The target was methylated-DNA--[protein]-cysteine S-methyltransferase from bacteria.

Target sequence: MTSFTEKVIDIIQNIPEGKVMTYGQIARLAGNHRAARQVARILHSMSKKYGLPWHRVINAKGQIAIADEGAYQEQVMNLQMEGVEVGVNGSVDLDKYQAGS

Starting antibody Fv, numbered sequentially along each chain: VH: QVQLVQSGAEVKKPGASVKVSCETSGYTFTKYNTSWVRQAPGHGLEWMGWISTYSGKPNYAQKLQGRVTMTTDTSTSTAYMELRSLRSDDTAVYYCARISREVGGFDYWGQGTLVTVSS VL: DIQMTQSPSSVSASVGDRVTITCRASQGINKNLAWFQHKPGKAPKLLIYAASSLLSGVPSRFSGSGSGTDFTLTISSLQPEDFATYYCQQSLSATATFGQGTRLEIK

The two are predicted to dock like this:
Amino acid sequence: MTSFTEKVIDIIQNIPEGKVMTYGQIARLAGNHRAARQVARILHSMSKKYGLPWHRVINAKGQIAIADEGAYQEQVMNLQMEGVEVGVNGSVDLDKYQAGS
Amino acid sequence: QVQLVQSGAEVKKPGASVKVSCETSGYTFTKYNTSWVRQAPGHGLEWMGWISTYSGKPNYAQKLQGRVTMTTDTSTSTAYMELRSLRSDDTAVYYCARISREVGGFDYWGQGTLVTVSS
Amino acid sequence: DIQMTQSPSSVSASVGDRVTITCRASQGINKNLAWFQHKPGKAPKLLIYAASSLLSGVPSRFSGSGSGTDFTLTISSLQPEDFATYYCQQSLSATATFGQGTRLEIK
């Protein structure tokens, strides 16, 4: 497992309940601001193994990016149960809910 | 065509339980979460909770916590709602509804199931 | 929980009238509001989502407007089949909440 991947896992595991981060934000904090797609791949492949709170990760527009409708509905439910407001088409107010920098 | 077909009316005594079914067709069941809503006579619509048809994880209205269980059977594309320890004020029409990403809410509903609780 | 308050509680109107129903949220919900029509013995029917988006198949005499906390449903020319109770609803939070309903009675 690469150093970048380890940093990504650590950052995601520590996203506070009731907060979100963006794929690009996580990539930058992990040391490669161009690697947002790699963050998405890590989430897809490693979330079950490491118990990652993948529902707390959204895109830079403040929208849930998951195309699979079942996973989308799960992400909405999990965010709402943590007190995160989720609107039409999976919109989340980043000014209100984005964690860290 | 999207369809949600509920089980028939029930008459129950106080203290009993009721389980309402919601059989779905015309869409992929696991792609849309299912919500339950009820309406008591002379009252408005009351949200009861919803269940992820993807994972089976429920989220219940606080008022009903401890008395309600929502489940799914993906092999039959059916959602279930069980309400226990029935009281007379649980007399209502019970609806299932599909949750849609595009509308951010309940786009298709079942026909309703009347549950009457009387001694 | 986000409380939804409708007014009026009921309205009596004639065919052809313009009818306006209002809904107020206890906090800002942007445009995340839906309107439902509910007739006795029938399932509720979604009319409008995202405050102003008319669902396919819903007559164009129905319209919605508003953002933030104040929302309006308008029926521009009331028809006999519009006799129903109308509900606003939000599902922005974990707890979906409905307004108490506005009963529309045809004179």

All structures and binding outcomes below were predicted in silico, not measured.

## Variant 1

The VH Y32->F, VL A96->P mutant was predicted to bind more avidly than the starting design. VH 32 only grazed target Q73 with either ring, and VL 96 had no persistent target contact, so the contacts did not explain the gain. This variant became the reference, the design on which further substitutions were made.

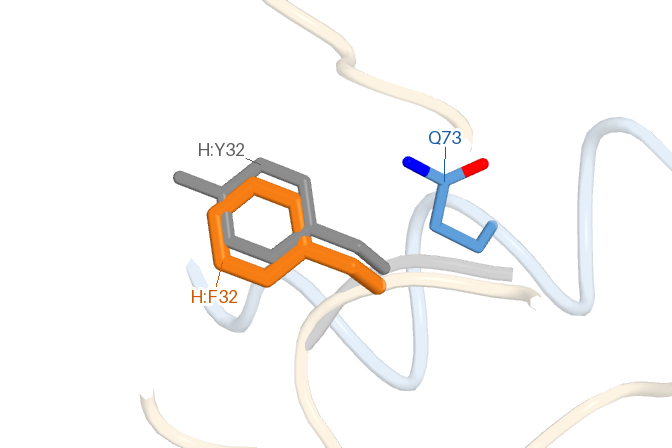
VH Y32->F beside target Q73, with the old side chain gray, the new one orange and the target blue. Here and below, any dashes link polar atoms that lie close in one sampled model; the text follows the consensus of the predictions, so the two can differ.

## Variant 2

VL N30->K, S91->I and S93->T gave a predicted affinity gain. In CDR-L1, K30 formed a salt bridge with target D93, where asparagine had made no lasting contact. VL 91 kept its backbone hydrogen bond to target Q80, while VL 93 lost its own. The new charge pair may have helped, but was not tested alone. All three substitutions were carried forward.

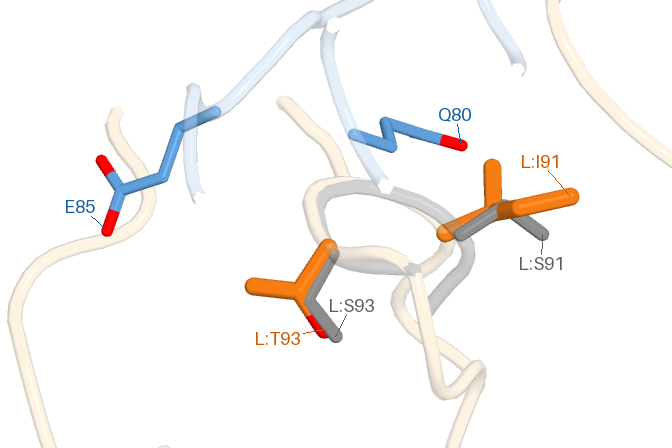
VL S91->I and S93->T with target Q80 and E85.

## Variant 3

Built from the reference, the VL T93->Q, A94->Y variant was a much weaker predicted binder. VL 93 stayed peripheral. The tyrosine reached beyond target Q80 to M81, while VH S52 and K57 lost their packing on target M77. The bulky ring may have shifted the antibody against this helix.

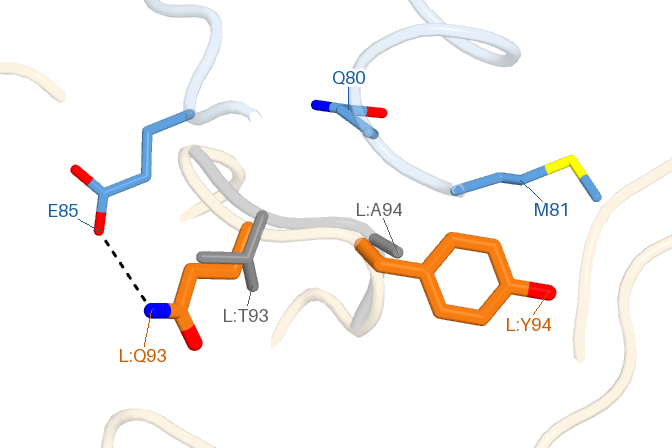
VL A94->Y and T93->Q with target Q80, M81 and E85.

## Variant 4

When VH I51->V and VL Q27->M were modeled, the complex was essentially unaffected, and the reference was kept. VH 51 remained at the fringe of target M77. The methionine gave up the hydrogen bond from VL Q27 to target E85, suggesting that this bond contributed little.

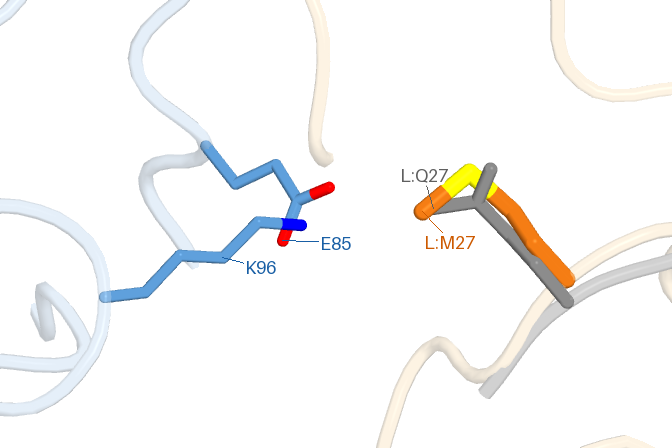
VL Q27->M with target E85 and K96.

## Variant 5

The VH W50->Y, VL A50->M mutant was expected to bind about as well as the reference, which was retained. The new side chains rested on the same hydrophobic partners as the old, VH 50 on target M77 and VL 50 on target V88, although VH S52 lost its packing on M77. Both sites appeared to tolerate a change in size.

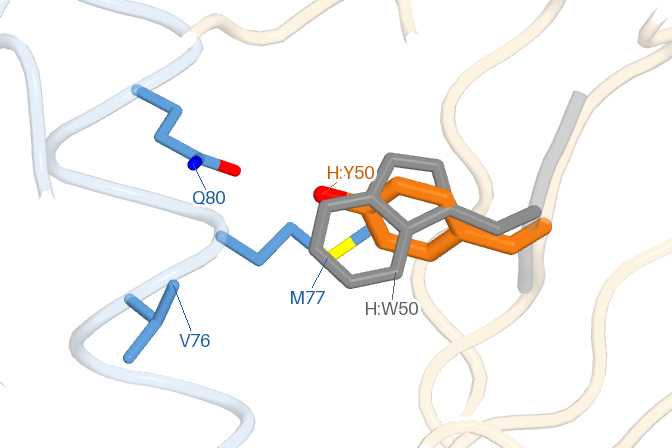
VH W50->Y with target V76, M77 and Q80.

## Variant 6

VL L92->E with A94->K caused a large predicted affinity loss, and no reliable binding arrangement emerged. In the reference, VL L92 lay against target E85 and V86 and made backbone hydrogen bonds to Q80 and V86, while VL A94 rested on Q80. Glutamate might have been repelled by E85, and lysine might have been too long for its site.

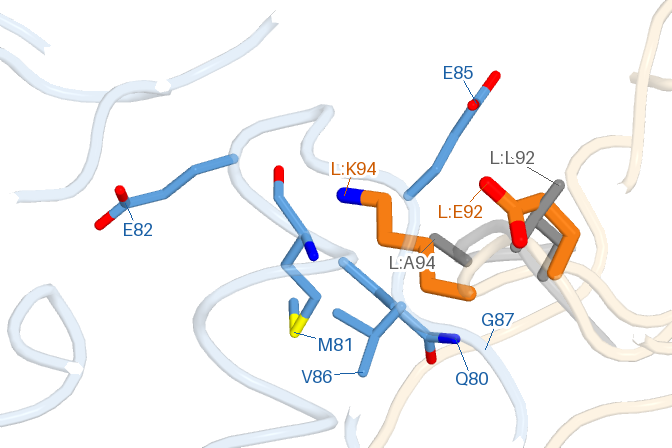
VL L92->E and A94->K overlaid on the reference pose, with target Q80, M81, E85 and V86.

## Variant 7

The VL I91->S, L92->A, T93->S variant was computed to be much the weaker binder. VL 91 and 92 still bonded to target Q80 through the backbone, but A92 lost the packing on target E85 and V86 and the backbone bond to V86. CDR-H2 also lost packing on target E74 and M77. New contacts, including a salt bridge from VL K30 to E85, apparently did not compensate.

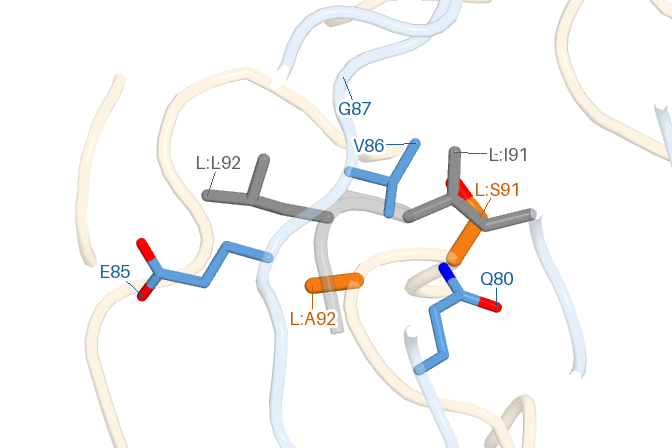
VL L92->A and I91->S with target Q80, E85, V86 and G87.

## Variant 8

Modeling VH Y54->F, N59->T and S100->K destabilized the complex. F54 covered target G70, A71 and E74 as tyrosine had, but T59 withdrew from target M81, and K100 only brushed target Q73. CDR-H3 gained some contacts while losing the hydrogen bonds from VH I99 to Q73 and from VH R101 to the target I66 backbone. No single substitution could be blamed.

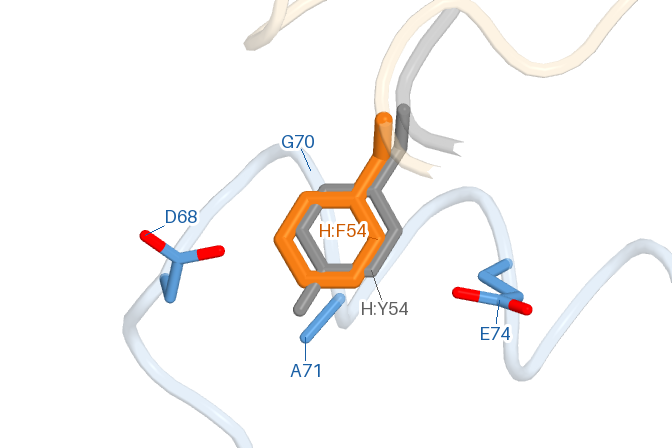
VH Y54->F with target D68, G70, A71 and E74.

## Variant 9

The VH K31->R, VL L92->S mutant was predicted to bind less avidly than the reference. VH R31 lay against target E69 as lysine had. VL S92 preserved both backbone hydrogen bonds but no longer packed on target E85 and V86, suggesting that the leucine side chain itself mattered.

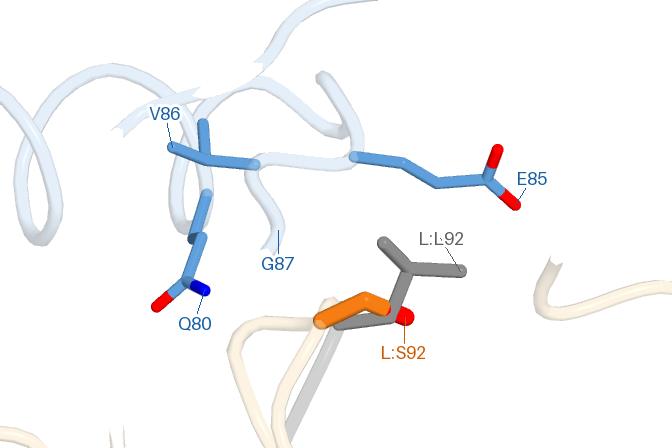
VL L92->S with target Q80, E85, V86 and G87.

## Variant 10

VH Y54->E with R101->H produced a large loss of predicted affinity and no dependable pose. In the reference, VH R101 paired with target E69, bonded to the I66 backbone and lay against Y72. Histidine is shorter and mostly uncharged, and glutamate at VH 54 replaced a ring with an acid near target E74. Either could have been disruptive.

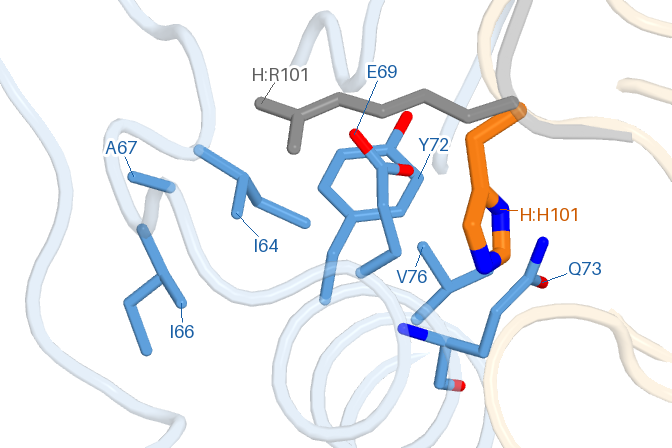
VH R101->H overlaid on the reference pose, with target I66, E69 and Y72.

## Variant 11

The VH W50->Q, I99->F variant was a stronger predicted binder than the reference. Q50 still packed on target M77, and F99 kept the backbone hydrogen bond to target Q73. VH N33 gained a backbone bond to Q73, and VH N59 reached M77. Meanwhile, VL K30 lost its salt bridge to target D93, VL A50 its packing on V88, and VL I91 its bond to Q80. A better fit of VH on the helix may have outweighed these losses. This variant became the reference.

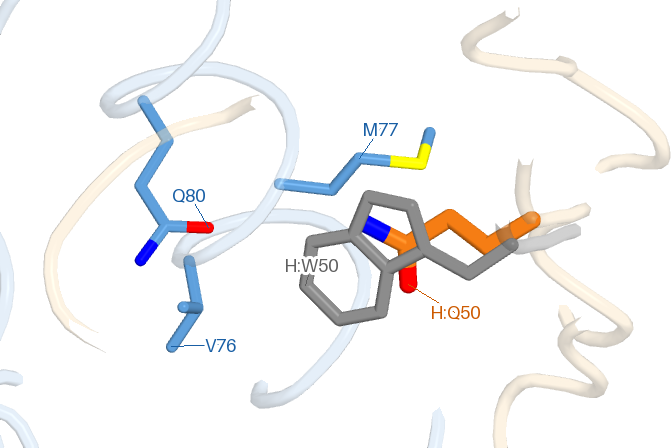
VH W50->Q with target V76, M77 and Q80.

## Variant 12

When VH S55->N and R101->H were modeled, the complex was destabilized. H101 touched target E69 and Y72 but formed no salt bridge. N55 kept the hydrogen bond to target E74, yet VH S52 lost its bond to that residue, and VH K57 and N59 slipped off target M77. Both the missing charge pair and the disturbed CDR-H2 were plausible causes.

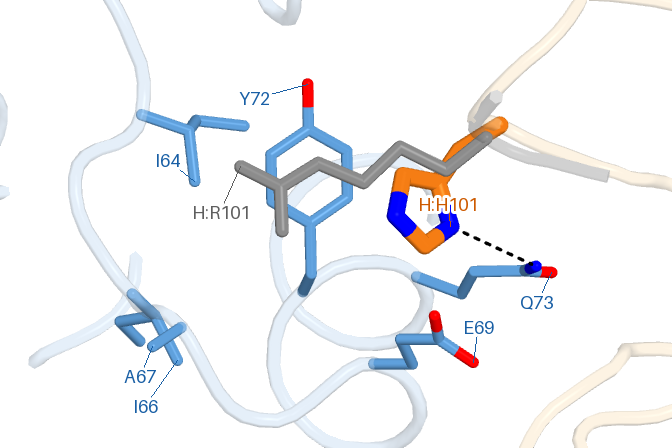
VH R101->H with target E69, Y72 and Q73.

## Variant 13

The VH S52->D, VL L92->M mutant was expected to bind far less avidly, and could not be placed reliably on the target. VH S52 had hydrogen-bonded to target E74, which would probably repel aspartate. Methionine kept VL 92 hydrophobic but lacked leucine's branching; its separate effect was unresolved.

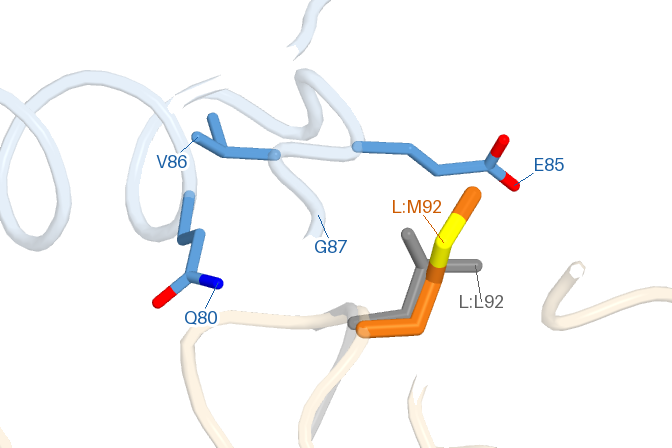
VL L92->M overlaid on the reference pose, with target Q80, E85, V86 and G87.

## Variant 14

VH F32->Y, VH N59->V and VL I91->P led to a predicted affinity loss. VH 32 stayed marginal to target Q73, and VH V59 packed on target M77 and M81 as asparagine had. VL 91 regained its backbone bond to target Q80, and VL K30 its salt bridge to D93. The contacts did not account for the decline.

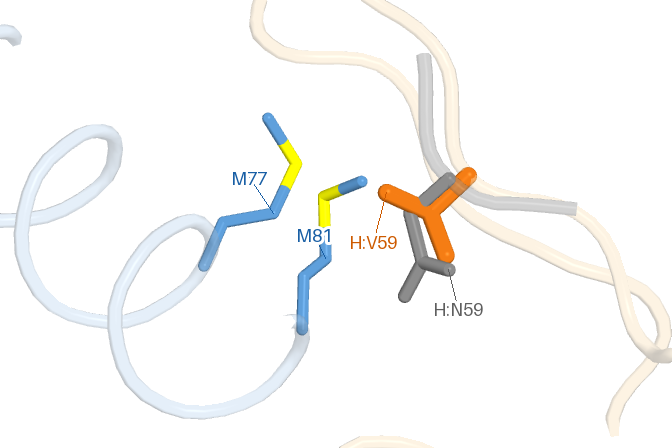
VH N59->V with target M77 and M81.

## Variant 15

The VH Y54->D, S100->A variant was a far weaker predicted binder, with no credible pose. VH S100 had scarcely reached target Q73, making VH 54 the likelier cause. As with glutamate earlier, an acid near target E74 replaced the ring that had covered G70 and A71.

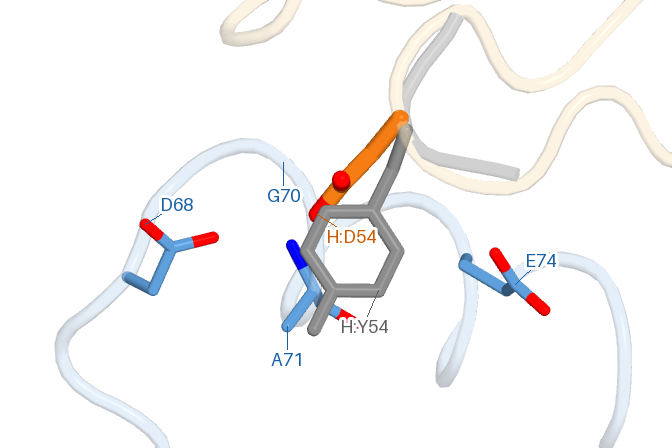
VH Y54->D overlaid on the reference pose, with target D68, G70, A71 and E74.

## Variant 16

Restoring three starting residues by VH F32->Y, VH Q50->W and VL I91->S destabilized the modeled complex. VH W50 packed on target M77 and VL S91 regained the backbone bond to Q80, but VH N33 lost its backbone bond to Q73. That bond had appeared with VH Q50 and F99, so the smaller residue at VH 50 may have helped permit it.

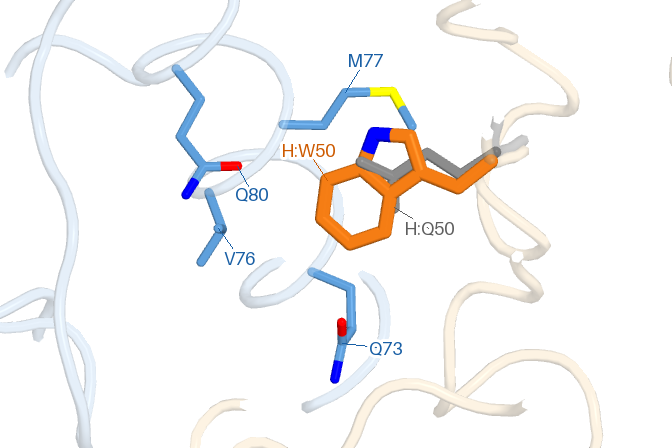
VH Q50->W with target Q73, V76, M77 and Q80.

## Variant 17

The VH R101->Y, VL T93->G mutant was predicted to bind far less avidly than the reference. The tyrosine lay against target E69, Y72 and Q73 but, like histidine, made no salt bridge. Packing seemed a poor replacement for the charge, although glycine, only grazing target Q80, might also have loosened CDR-L3.

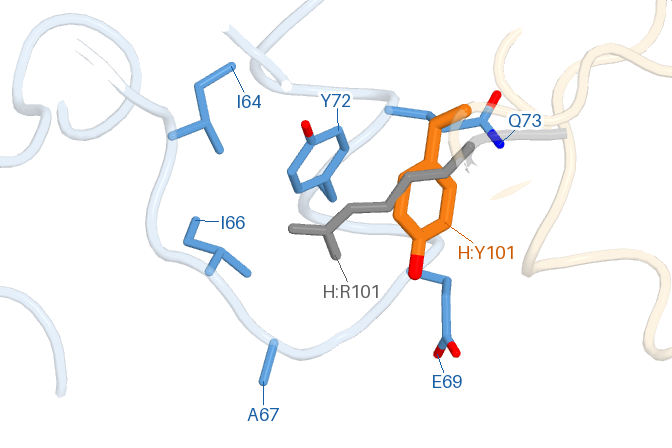
VH R101->Y with target E69, Y72 and Q73.

## Variant 18

VL L92->R with T93->M gave a large predicted affinity loss. R92 formed a salt bridge with target E85 but lost both the packing and the backbone bond to V86, while M93 stayed peripheral. VL Q27 lost its bond to E85, and VL N32 its packing on target G87. The new charge pair apparently could not offset a poorer fit along this loop.

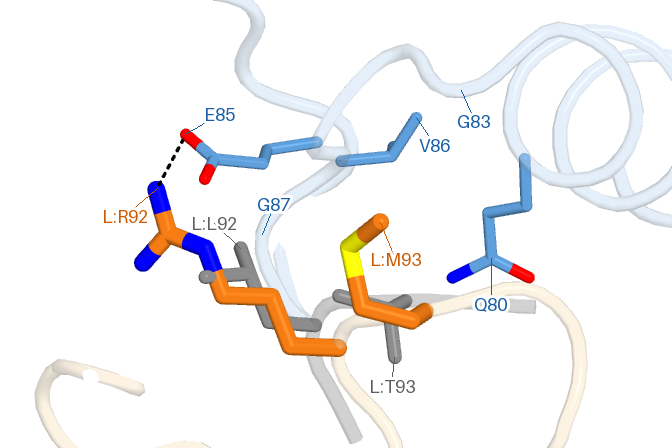
VL L92->R and T93->M with target Q80, G83, E85, V86 and G87.

## Final design and target preferences

Variant 11 was the best overall, with a confidently modeled interface and far stronger predicted binding than the start. It carried VH Y32->F, W50->Q and I99->F, and VL N30->K, S91->I, S93->T and A96->P.

Final sequence: VH: QVQLVQSGAEVKKPGASVKVSCETSGYTFTKFNTSWVRQAPGHGLEWMGQISTYSGKPNYAQKLQGRVTMTTDTSTSTAYMELRSLRSDDTAVYYCARFSREVGGFDYWGQGTLVTVSS VL: DIQMTQSPSSVSASVGDRVTITCRASQGIKKNLAWFQHKPGKAPKLLIYAASSLLSGVPSRFSGSGSGTDFTLTISSLQPEDFATYYCQQILTATPTFGQGTRLEIK

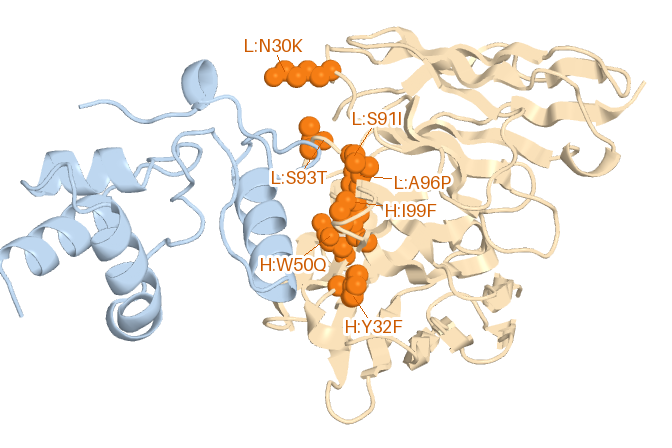
The final complex, with the target pale blue, the binder pale orange and side chains differing from the start as orange spheres.

Along the target helix from E69 to M81, the predictions favored arginine at VH 101 to pair with E69 and lie against Y72, tyrosine at VH 54 over G70 and A71, and small hydrogen-bond donors at VH 52 and 55 for E74. VH Q50, K57 and N59 covered M77, and the pairing of VH Q50 with F99 was preferred. On the adjoining target loop, the predictions favored leucine at VL 92, packed on E85 and V86 with its backbone bonded to V86, and a small alanine at VL 94 against Q80.

The predictions disfavored variants with acids near target E74, no positive charge at VH 101, long or bulky residues at VL 94, or any tested replacement of VL L92. Because substitutions were always combined, these preferences remained inferences. A salt bridge gained at the expense of packing did not improve predicted binding.